Mutating a nanobody against the F-box protein At1g48060

Our target is the F-box protein At1g48060 from Arabidopsis thaliana.

Target sequence: MKPQEEEEKNENMARKRSKSSSSLSIPLDIATDIFLRLPAKSVVRFSCVAKHWSSITTAPYFTNSFETRPNLLFFFKEADRFFVVTVPKPNRRPNESVSHTSSQILDSYQTPYPKHSCFTIKTESVHGLICFQRGTKPIVWNPTMRKFKPLRKPDKSWESLTVFLGYDPLERTHKVVAMPCDKASDECRILTLGSADQESWRTVKTNYKHHPSRGNRKNNYGPCRCINGVLYYLAEIDRHRLIGKFAFLGHSNVKNSLPMWVLEGEKKGEWSTYNFLPLSHYDRRLEFHFKLIGITNDGELIYVPNTVFKTFEVIYIDPIRKTFSLVKYEGVADKGFRQRNGLGEDKPLRGIQYSPNHVETLLSL

Starting nanobody, numbered sequentially rather than by an antibody scheme: DVQLVESGGGLVQPGGSLRLSCVASGFRFSSYSMGWVRQAPGKGLEWVSDISYSGDTGYADSVKGRFAISRDNAKNTLYLQMNRLKPEDTAVYYCAAEIEITWSDEYEFQYAGQGTQVTVSS

Backbone model:
């Protein structure tokens, strides 16, 4: 996937302290390759231990090359704490139509969360970042590096707005896009993350006045995707650009099917409609305890529990092959997890937010 | 079409007991996690207890050890046994399906009943 690895001469074999290097004995290009294969938490740990490793892992080449496989991120708040857990997407067994498996979590941590900070709306994860809104103030989050970055308000006169997060593959930068949502506008504000001088909002005119559709408070993942630098979203008036496949999961009056609209290519802007079997077809007992939150990059439907009691289970359905996989994730919601995190053993976990297709990124905010 | 009907509330002295019932209709009861929330006079909603579709239970700290939640899927009925009642347990008790909490700390339900009054006073 990635192009050929580049060597950096200034930090590479530059163990100019050759006397020290004979005791260490790892060429820089080999060390870099080893680090690129490690989990993000291991890379961060090594960066804290030695200046040589910190130089490798903070270099632009390394941070731009480091990505992990997509996984499921979930997070919730309890009192004044913010809990974050990452779980792996399961490996599929090619010849099983129904499977029940167990898996371990990849990582978990907690951080302070003030009671009056209300992150009510979030974007999808885009190249390892998520953007929240606190009122009209956007806040960017890197779950891997455990950092939040509040941004300036896009416009002081806007009473409400919707934030989108995109990634420009040519510039290799994230962009935050803000639009007013209480009235149609032909303007939006764009901020490029990672500007060394001063991050500021710039005004971009659109061709038509429009406003984005509001998300709801429960499952605010109103359809928004960034594909090859193009941001797709629902609006009352128009779309900006169509490339690749984009799917929207709808609701149907018919209980026996789940409609999905798929954009079939940019040439014509044609939509195809697919109808998939609901969760009740696969297991009637689970129909109302689990909610559909999205689709993996491999086209699997993801169902997550509304409330987590003593076990954490996630359902993955391949709607084409009609396979059903239930995964129990160990190391979350159980007694050990609750004790380590100061959580009550008799309180169900609630208000859980999920981000499928999350990759780990070392990008510094 | 969906109904949750609570019963079993009333006036009781401190230290007494009550058993609340909630009869459900219009949906497949056995597939839902069910629970109780309460609202004391002039206060917001407070979660009391849950029982999952698979039988796992949870209790608020204020009621743990005193209250016991159970369900009878054959009768589509949810129960709350309340023992050693205290004046601070005085509230309207609501039966609810699929209790959630928003990040604004507000409770939401897929279904909820009209409530039954429990009053604990001497």
């Amino acid at each position: 996937m990635k192009p050929q690895e580049e060597e950096e001469k200034n930090e590479n074999m530059a163990r100019k302290r050759s006397k020290s290097s004979s005791s260490l004995s790892i060429p820089l290009d080999i060390a870099t390759d080893i680090f690129l294969r490690l989990p993000a938490k291991s890379v961060v740990r090594f960066s804290c231990v030695a200046k040589h490793w910190s130089s490798i892992t903070t270099a632009p080449y390394f941070t731009n090359s480091f990505e992990t496989r997509p996984n499921l991120l979930f997070f919730f708040k309890e009192a004044d704490r913010f809990f974050v857990v990452t779980v792996p997407k399961p490996n599929r067994r090619p010849n099983e139509s129904v499977s029940h498996t167990s898996s371990q979590i990849l990582d978990s941590y907690q951080t302070p969360y003030p009671k009056h900070s209300c992150f009510t709306i979030k974007t999808e994860s885009v190249h390892g970042l998520i953007c929240f809104q606190r009122g009209t103030k956007p806040i960017v989050w890197n779950p891997t590096m455990r950092k939040f970055k509040p941004l300036r308000k896009p416009d002081k006169s806007w009473e409400s707005l919707t934030v989108f997060l995109g990634y420009d593959p040519l510039e290799r930068t994230h962009k935050v896009v803000a639009m007013p949502c209480d009235k149609a506008s032909d303007e939006c504000r764009i901020l490029t993350l990672g500007s060394a001088d001063q991050e500021s909002w710039r005004t971009v005119k659109t061709n038509y006045k429009h406003h984005p559709s509001r998300g709801n408070r429960k499952n605010n993942y109103g359809p928004c995707r960034c594909i090859n630098g193009v941001l797709y979203y629902l609006a009352e008036i128009d779309r900006h650009r169509l490339i690749g496949k984009f799917a929207f999961l709808g609701h149907s009056n018919v209980k026996n099917s789940l409609p999905m609209w798929v954009l079939e290519g940019e040439k014509k802007g044609e939509w195809s409609t697919y109808n998939f079997l609901p969760l009740s077809h696969y297991d009637r007992r689970l129909e109302f305890h689990f909610k559909l939150i999205g689709i993996t990059n491999d086209g699997e439907l993801i169902y997550v529990p509304n409330t987590v009691f003593k076990t954490f289970e996630v359902i993955y359905i391949d709607p084409i092959r009609k396979t059903f996989s239930l995964v129990k994730y160990e190391g979350v919601a159980d007694k050990g997890f609750r004790q380590r995190n100061g959580l009550g053993e008799d309180k169900p976990l609630r208000g859980i937010q999920y981000s499928p297709n999350h990759v780990e990124t070392l990008l510094s905010l | 079409d969906v109904q949750l009907v609570e019963s079993g509330g009333g006036l009781v002295q401190p230290g007494g007991s009550l058993r609340l019932s909630c009869v459900a209709s219009g949906f497949r009861f056995s597939s839902y996690s069910m629970g109780w929330v309460r609202q004391a006079p002039g206060k917001g909603l407070e979660w009391v207890s849950d029982i999952s579709y698979s039988g796992d239970t949870g209790y608020a700290d204020s009621v743990k050890g005193r209250f016991a939640i159970s369900r009878d899927n054959a009768k589509n009925t949810l129960y709350l046994q309340m023992n050693r009642l205290k004046p601070e347990d005085t509230a309207v008790y609501y039966c609810a399906a699929e209790i959630e909490i928003t990040w604004s700390d507000e409770y939401e339900f897929q279904y909820a009943g009209q409530g039954t009054q429990v009053t604990v006073s001497s």

Every structure and binding outcome here comes from computation, not experiment.

1. We begin with Arg28Thr and Ser54Arg in the binder, which together have no appreciable effect on predicted binding. Thr28 removes a positive charge from beside the target's Arg284, and Arg54 forms a salt bridge with the target's Glu313. Both look favorable, but the binder's Ser33 loses its hydrogen bond to the target's His289 while Tyr53 of the binder gains one, so the changes may balance out. The starting nanobody remains our parent sequence.

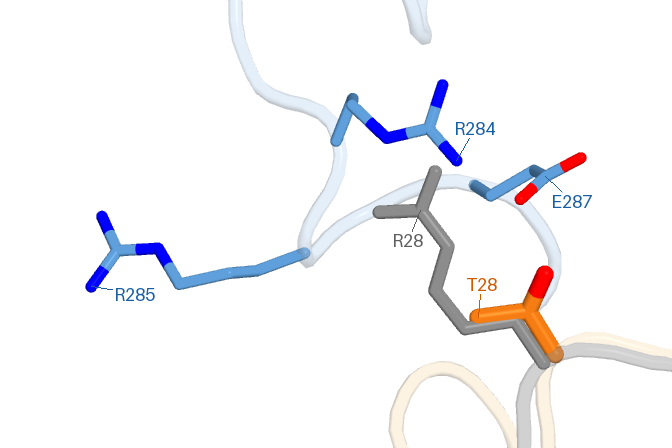
Arg28Thr near target Arg284, Arg285 and Glu287, with the old side chain gray, the new one orange and target residues blue. Throughout, dashed lines are the polar contacts of just the one model drawn; the discussion ignores those that don't recur across predictions.

2. Carrying Arg28Thr, Ile101Phe and Gln110Asp, the binder is severely impaired in predicted binding. It can no longer be placed reliably on the target. Ile101 rests against the target's Arg350 in the parent sequence, and a phenyl ring may not fit there, but we cannot single out one mutation.

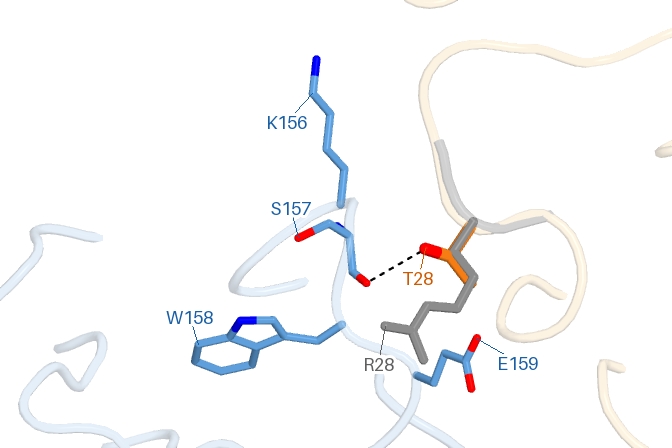
Arg28Thr, with the old binder laid onto the new pose, near target Lys156, Ser157, Trp158 and Glu159.

3. In this binder, Arg28Thr, Ser30Asp and Asp105Gly leave modelled binding about the same. Asp30 gains a salt bridge to the target's Arg285, while Gly105 gives up one to its Lys77, plausibly an even trade. We keep the parent sequence.

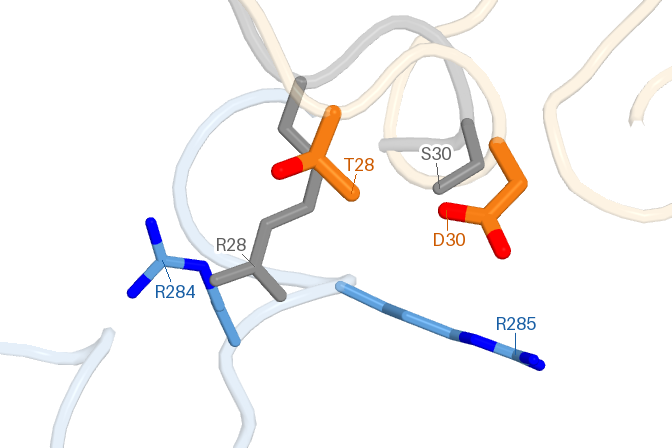
Arg28Thr and Ser30Asp beside target Arg284 and Arg285.

4. Relative to the parent sequence, Ile99Ser makes the nanobody a far poorer predicted binder, with no dependable pose. The Ile99 backbone hydrogen-bonds to the target's Thr307 and Arg350. Serine has the same backbone groups, so we infer that the hydrophobic side chain holds the loop in shape.

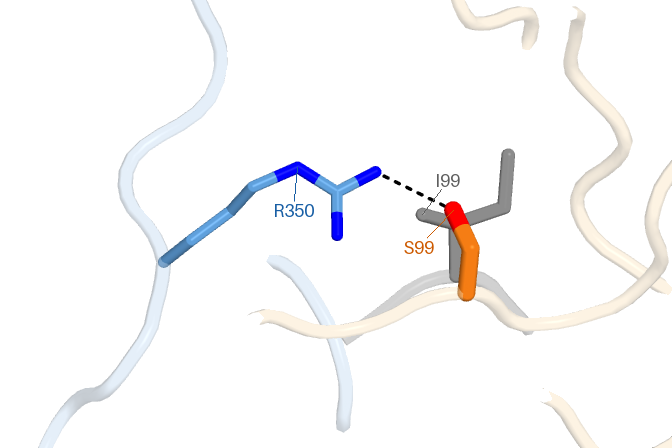
Ile99Ser with target Arg350.

5. Glu98Gln, Asp105Gly and Gln110Asp together greatly weaken predicted binding. They replace the side chains that hydrogen-bond to the target's Asn306 and pair with its Lys77. Disturbing both may be too much for this parent sequence, although without a trustworthy pose we cannot check.

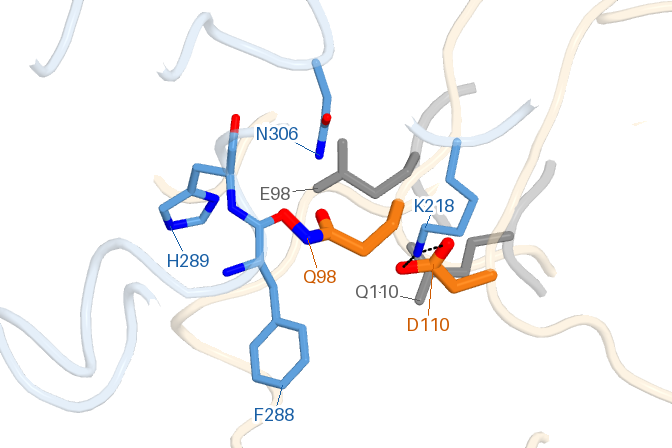
Glu98Gln and Gln110Asp with target Lys218, Phe288, His289 and Asn306.

6. Carrying Ser54Arg and Ser104Glu, the binder is slightly improved in computed binding. Both longer side chains reach surface that the serines hardly engage: Arg54 pairs with the target's Glu313, and Glu104 lies against its Thr120. This design becomes the parent sequence.

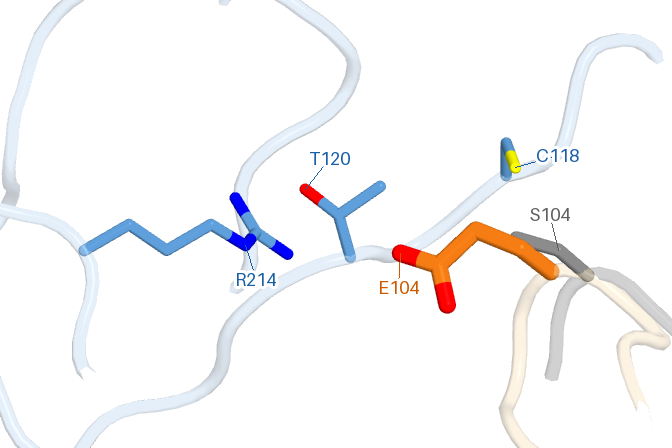
Ser104Glu with target Cys118, Thr120 and Arg214.

7. In this binder, Ser33Asn and Tyr107Trp sharply reduce predicted binding, leaving its placement uncertain. Ser33 only grazes the target's His289 and Phe309, and Tyr107 has no lasting contact. Asparagine may crowd a spot suited to a small residue, but the pair does not isolate it.

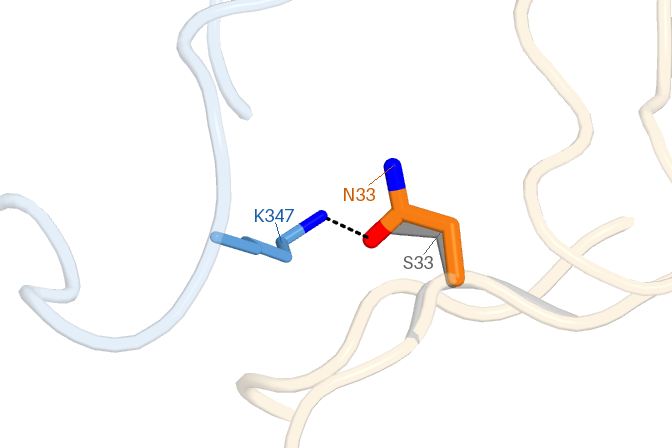
Ser33Asn, with the old binder laid onto the new pose, near target Lys347.

8. Relative to the parent sequence, the reversion Glu104Ser gives a roughly equivalent predicted binder. Contact with the target's Thr120 disappears, while hydrogen bonds shift elsewhere. Glutamate thus seems to add little by itself, though it stays in the parent sequence.

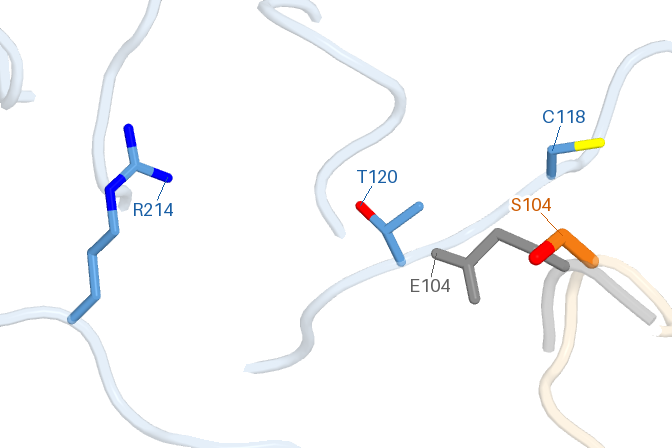
Glu104Ser with target Cys118, Thr120 and Arg214.

9. Ser30Asp with Tyr107Trp improves predicted binding. Neither old residue holds a steady contact. Now Asp30 forms a salt bridge with Arg284 on a target helix, and Trp107 lies against the target's Arg350, a good partner for a broad aromatic ring. We carry both forward. Since tryptophan is tolerated here, suspicion in design 7 shifts toward Asn33.

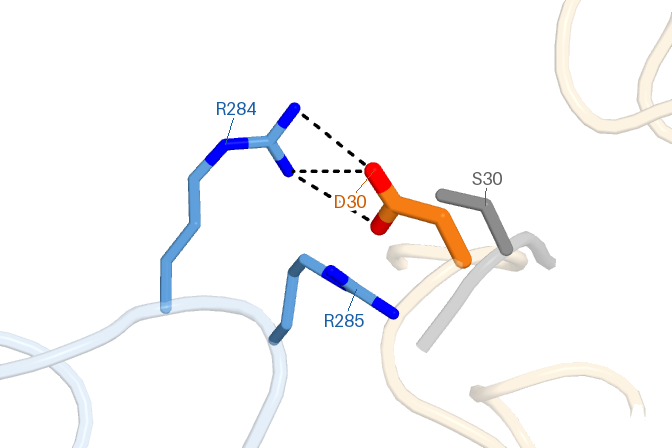
Ser30Asp beside target Arg284 and Arg285.

10. Carrying Arg28Thr, Arg54Ser, Glu98Gln, Asp105Gly and Gln110Asp, the binder is improved in predicted binding and becomes the parent sequence. Thr28 removes the like charge near the target's Arg284, Gln98 hydrogen-bonds to the target's Phe288 backbone instead of Asn306, and Asp110 pairs with the target's Lys218. Salt bridges to the target's Glu313 and Lys77 are lost. Notice that all three mutations of design 5 are here: their effect apparently depends on the surrounding sequence.

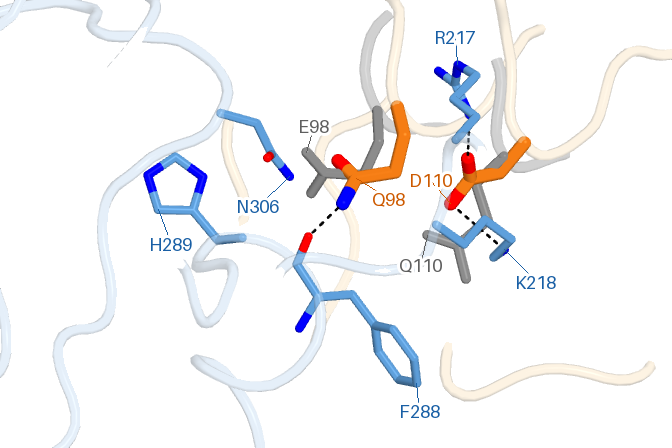
Glu98Gln and Gln110Asp with target Arg217, Lys218, Phe288, His289 and Asn306.

11. In this binder, Ser31Thr, Ser54Arg and Thr57Lys slightly boost modelled binding. Arg54 regains its salt bridge to the target's Glu313 and its hydrogen bond to Thr311. Thr31 stays against the target's Arg285 but lets go of Arg284 and Phe288, while Lys57 merely brushes the target's Phe309. All three enter the parent sequence.

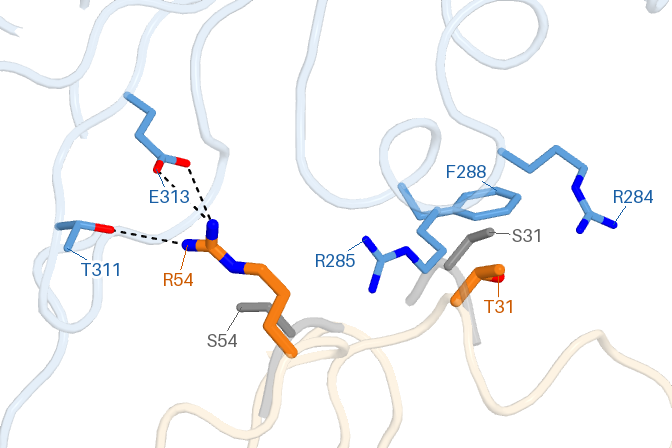
Ser31Thr and Ser54Arg with target Arg284, Arg285, Phe288, Thr311 and Glu313.

12. Relative to the parent sequence, Lys57Thr, Glu106Gln and Glu108Gln make an essentially equivalent predicted binder. Position 57 only skims the target with either side chain, and positions 106 and 108 have no stable partner before or after. We adopt none of them.

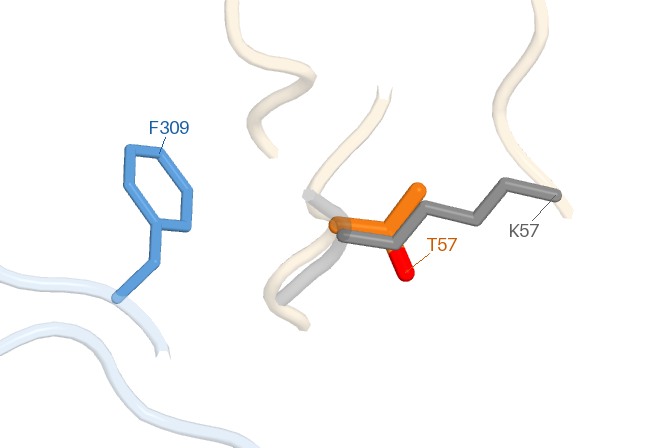
Lys57Thr beside target Phe309.

13. Glu104Tyr drastically weakens predicted binding, and no convincing pose remains. Glu104 only lightly touches the target's Lys77, Cys118 and Thr120, so its contacts do not explain the drop. Because serine is tolerated in design 8, the ring's bulk is a likelier cause than the missing charge.

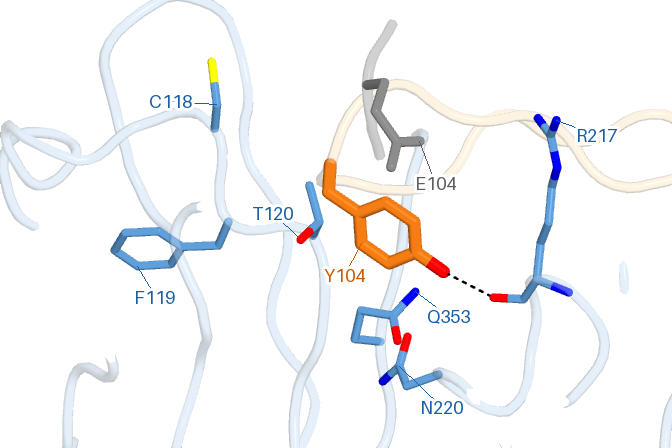
Glu104Tyr with target residues including Cys118, Phe119, Thr120 and Gln353.

14. Carrying Asp56Tyr and Tyr59Arg, the binder is impaired in computed binding. Tyr56 touches the target's Lys310 as well as Phe309, and Arg59 adds a salt bridge to the target's Asp346 while keeping the backbone hydrogen bond. However, the binder's Lys64 loses its own bridge to that aspartate, so arginine may simply displace an existing partner. The contacts do not fully explain the decline.

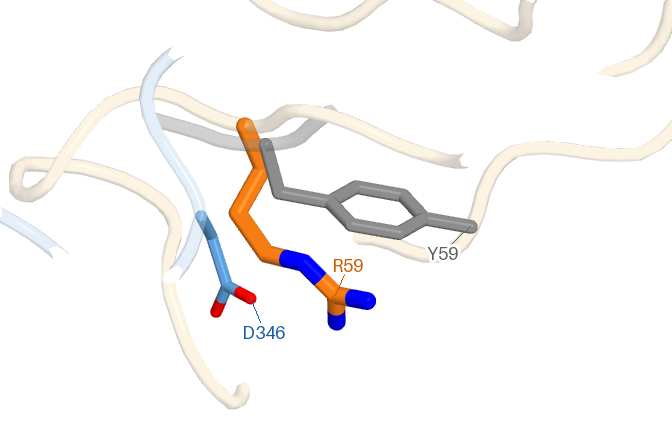
Tyr59Arg with target Asp346.

15. In this binder, Thr31Ser, Arg54Tyr and Lys57Thr reduce predicted binding. Ser31 contacts the target's Phe288 instead of Arg285, and Tyr54 loses arginine's bonds to the target's Thr311 and Glu313. Design 12 suggests that Thr57 is harmless, which points to position 54, position 31 or both.

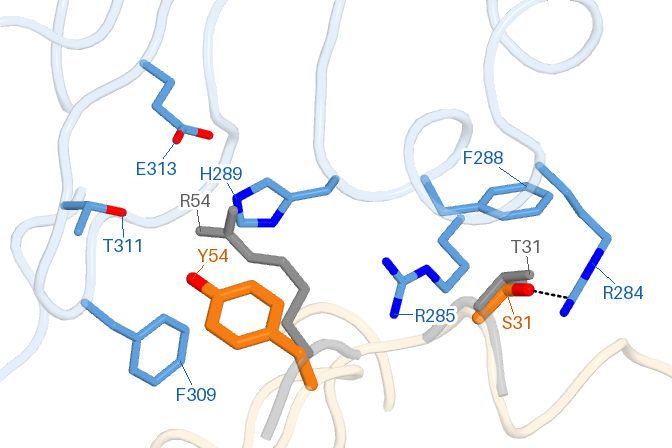
Thr31Ser and Arg54Tyr with target residues including Arg285, Phe288, Phe309, Thr311 and Glu313.

16. Relative to the parent sequence, Glu106Gln and Glu108Gln give a binder expected to perform about equally. Neither position engages the target as an acid or an amide, so these charges appear dispensable. The parent sequence stands.

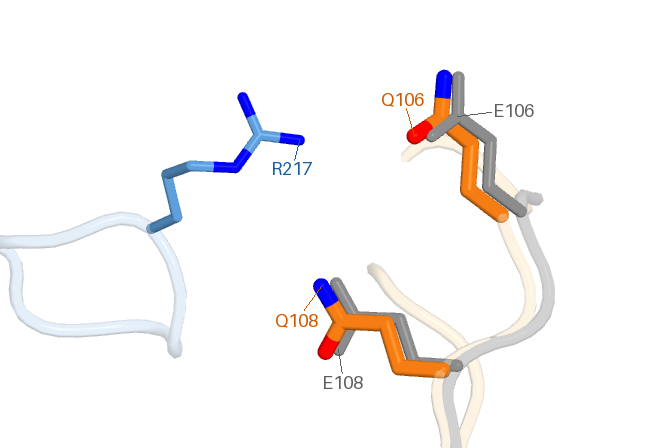
Glu106Gln and Glu108Gln with target Arg217.

The best overall is design 11, which carries Arg28Thr, Ser30Asp, Ser31Thr, Ser54Arg, Thr57Lys, Glu98Gln, Ser104Glu, Asp105Gly, Tyr107Trp and Gln110Asp. Its predicted binding is far better than that of the starting nanobody, although confidence in the modelled interface is only moderate.

Final sequence: DVQLVESGGGLVQPGGSLRLSCVASGFTFDTYSMGWVRQAPGKGLEWVSDISYRGDKGYADSVKGRFAISRDNAKNTLYLQMNRLKPEDTAVYYCAAQIEITWEGEWEFDYAGQGTQVTVSS

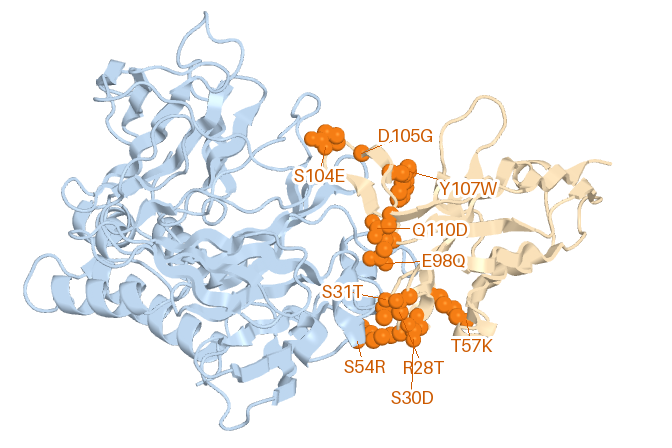
The whole final complex, with the target pale blue, the binder pale orange and side chains that differ from the start as orange spheres.

So what does this target want? The predictions favor an aromatic and hydrophobic core. The binder's Trp103 sits among the target's Phe75, Phe76, Phe82, Tyr113 and Phe119, while binder Tyr32 and Tyr53 cover the target helix around Phe288 and His289. The binder's Trp47, Ile101 and Trp107 surround the target's Arg350, with binder Asp50 supplying the opposite charge. Most of these positions are never mutated here, so their importance is inferred from contacts.

Around that core, the predictions favor complementary polar groups: binder Arg54 for target Glu313, binder Lys64 for target Asp346, and binder Gln98 for the target's Phe288 backbone. A neutral residue at binder position 28 and acids at 30 and 110 suit the basic residues opposite, but their gains come only in combinations, and neither acid keeps a steady salt bridge in the final model.

The clearest things to avoid in the binder are serine in place of Ile99 and tyrosine at 104. The predictions also disfavor the combinations containing Asn33, Phe101, Tyr54, or Tyr56 with Arg59, whereas positions 57, 106 and 108 tolerate the polar alternatives tried.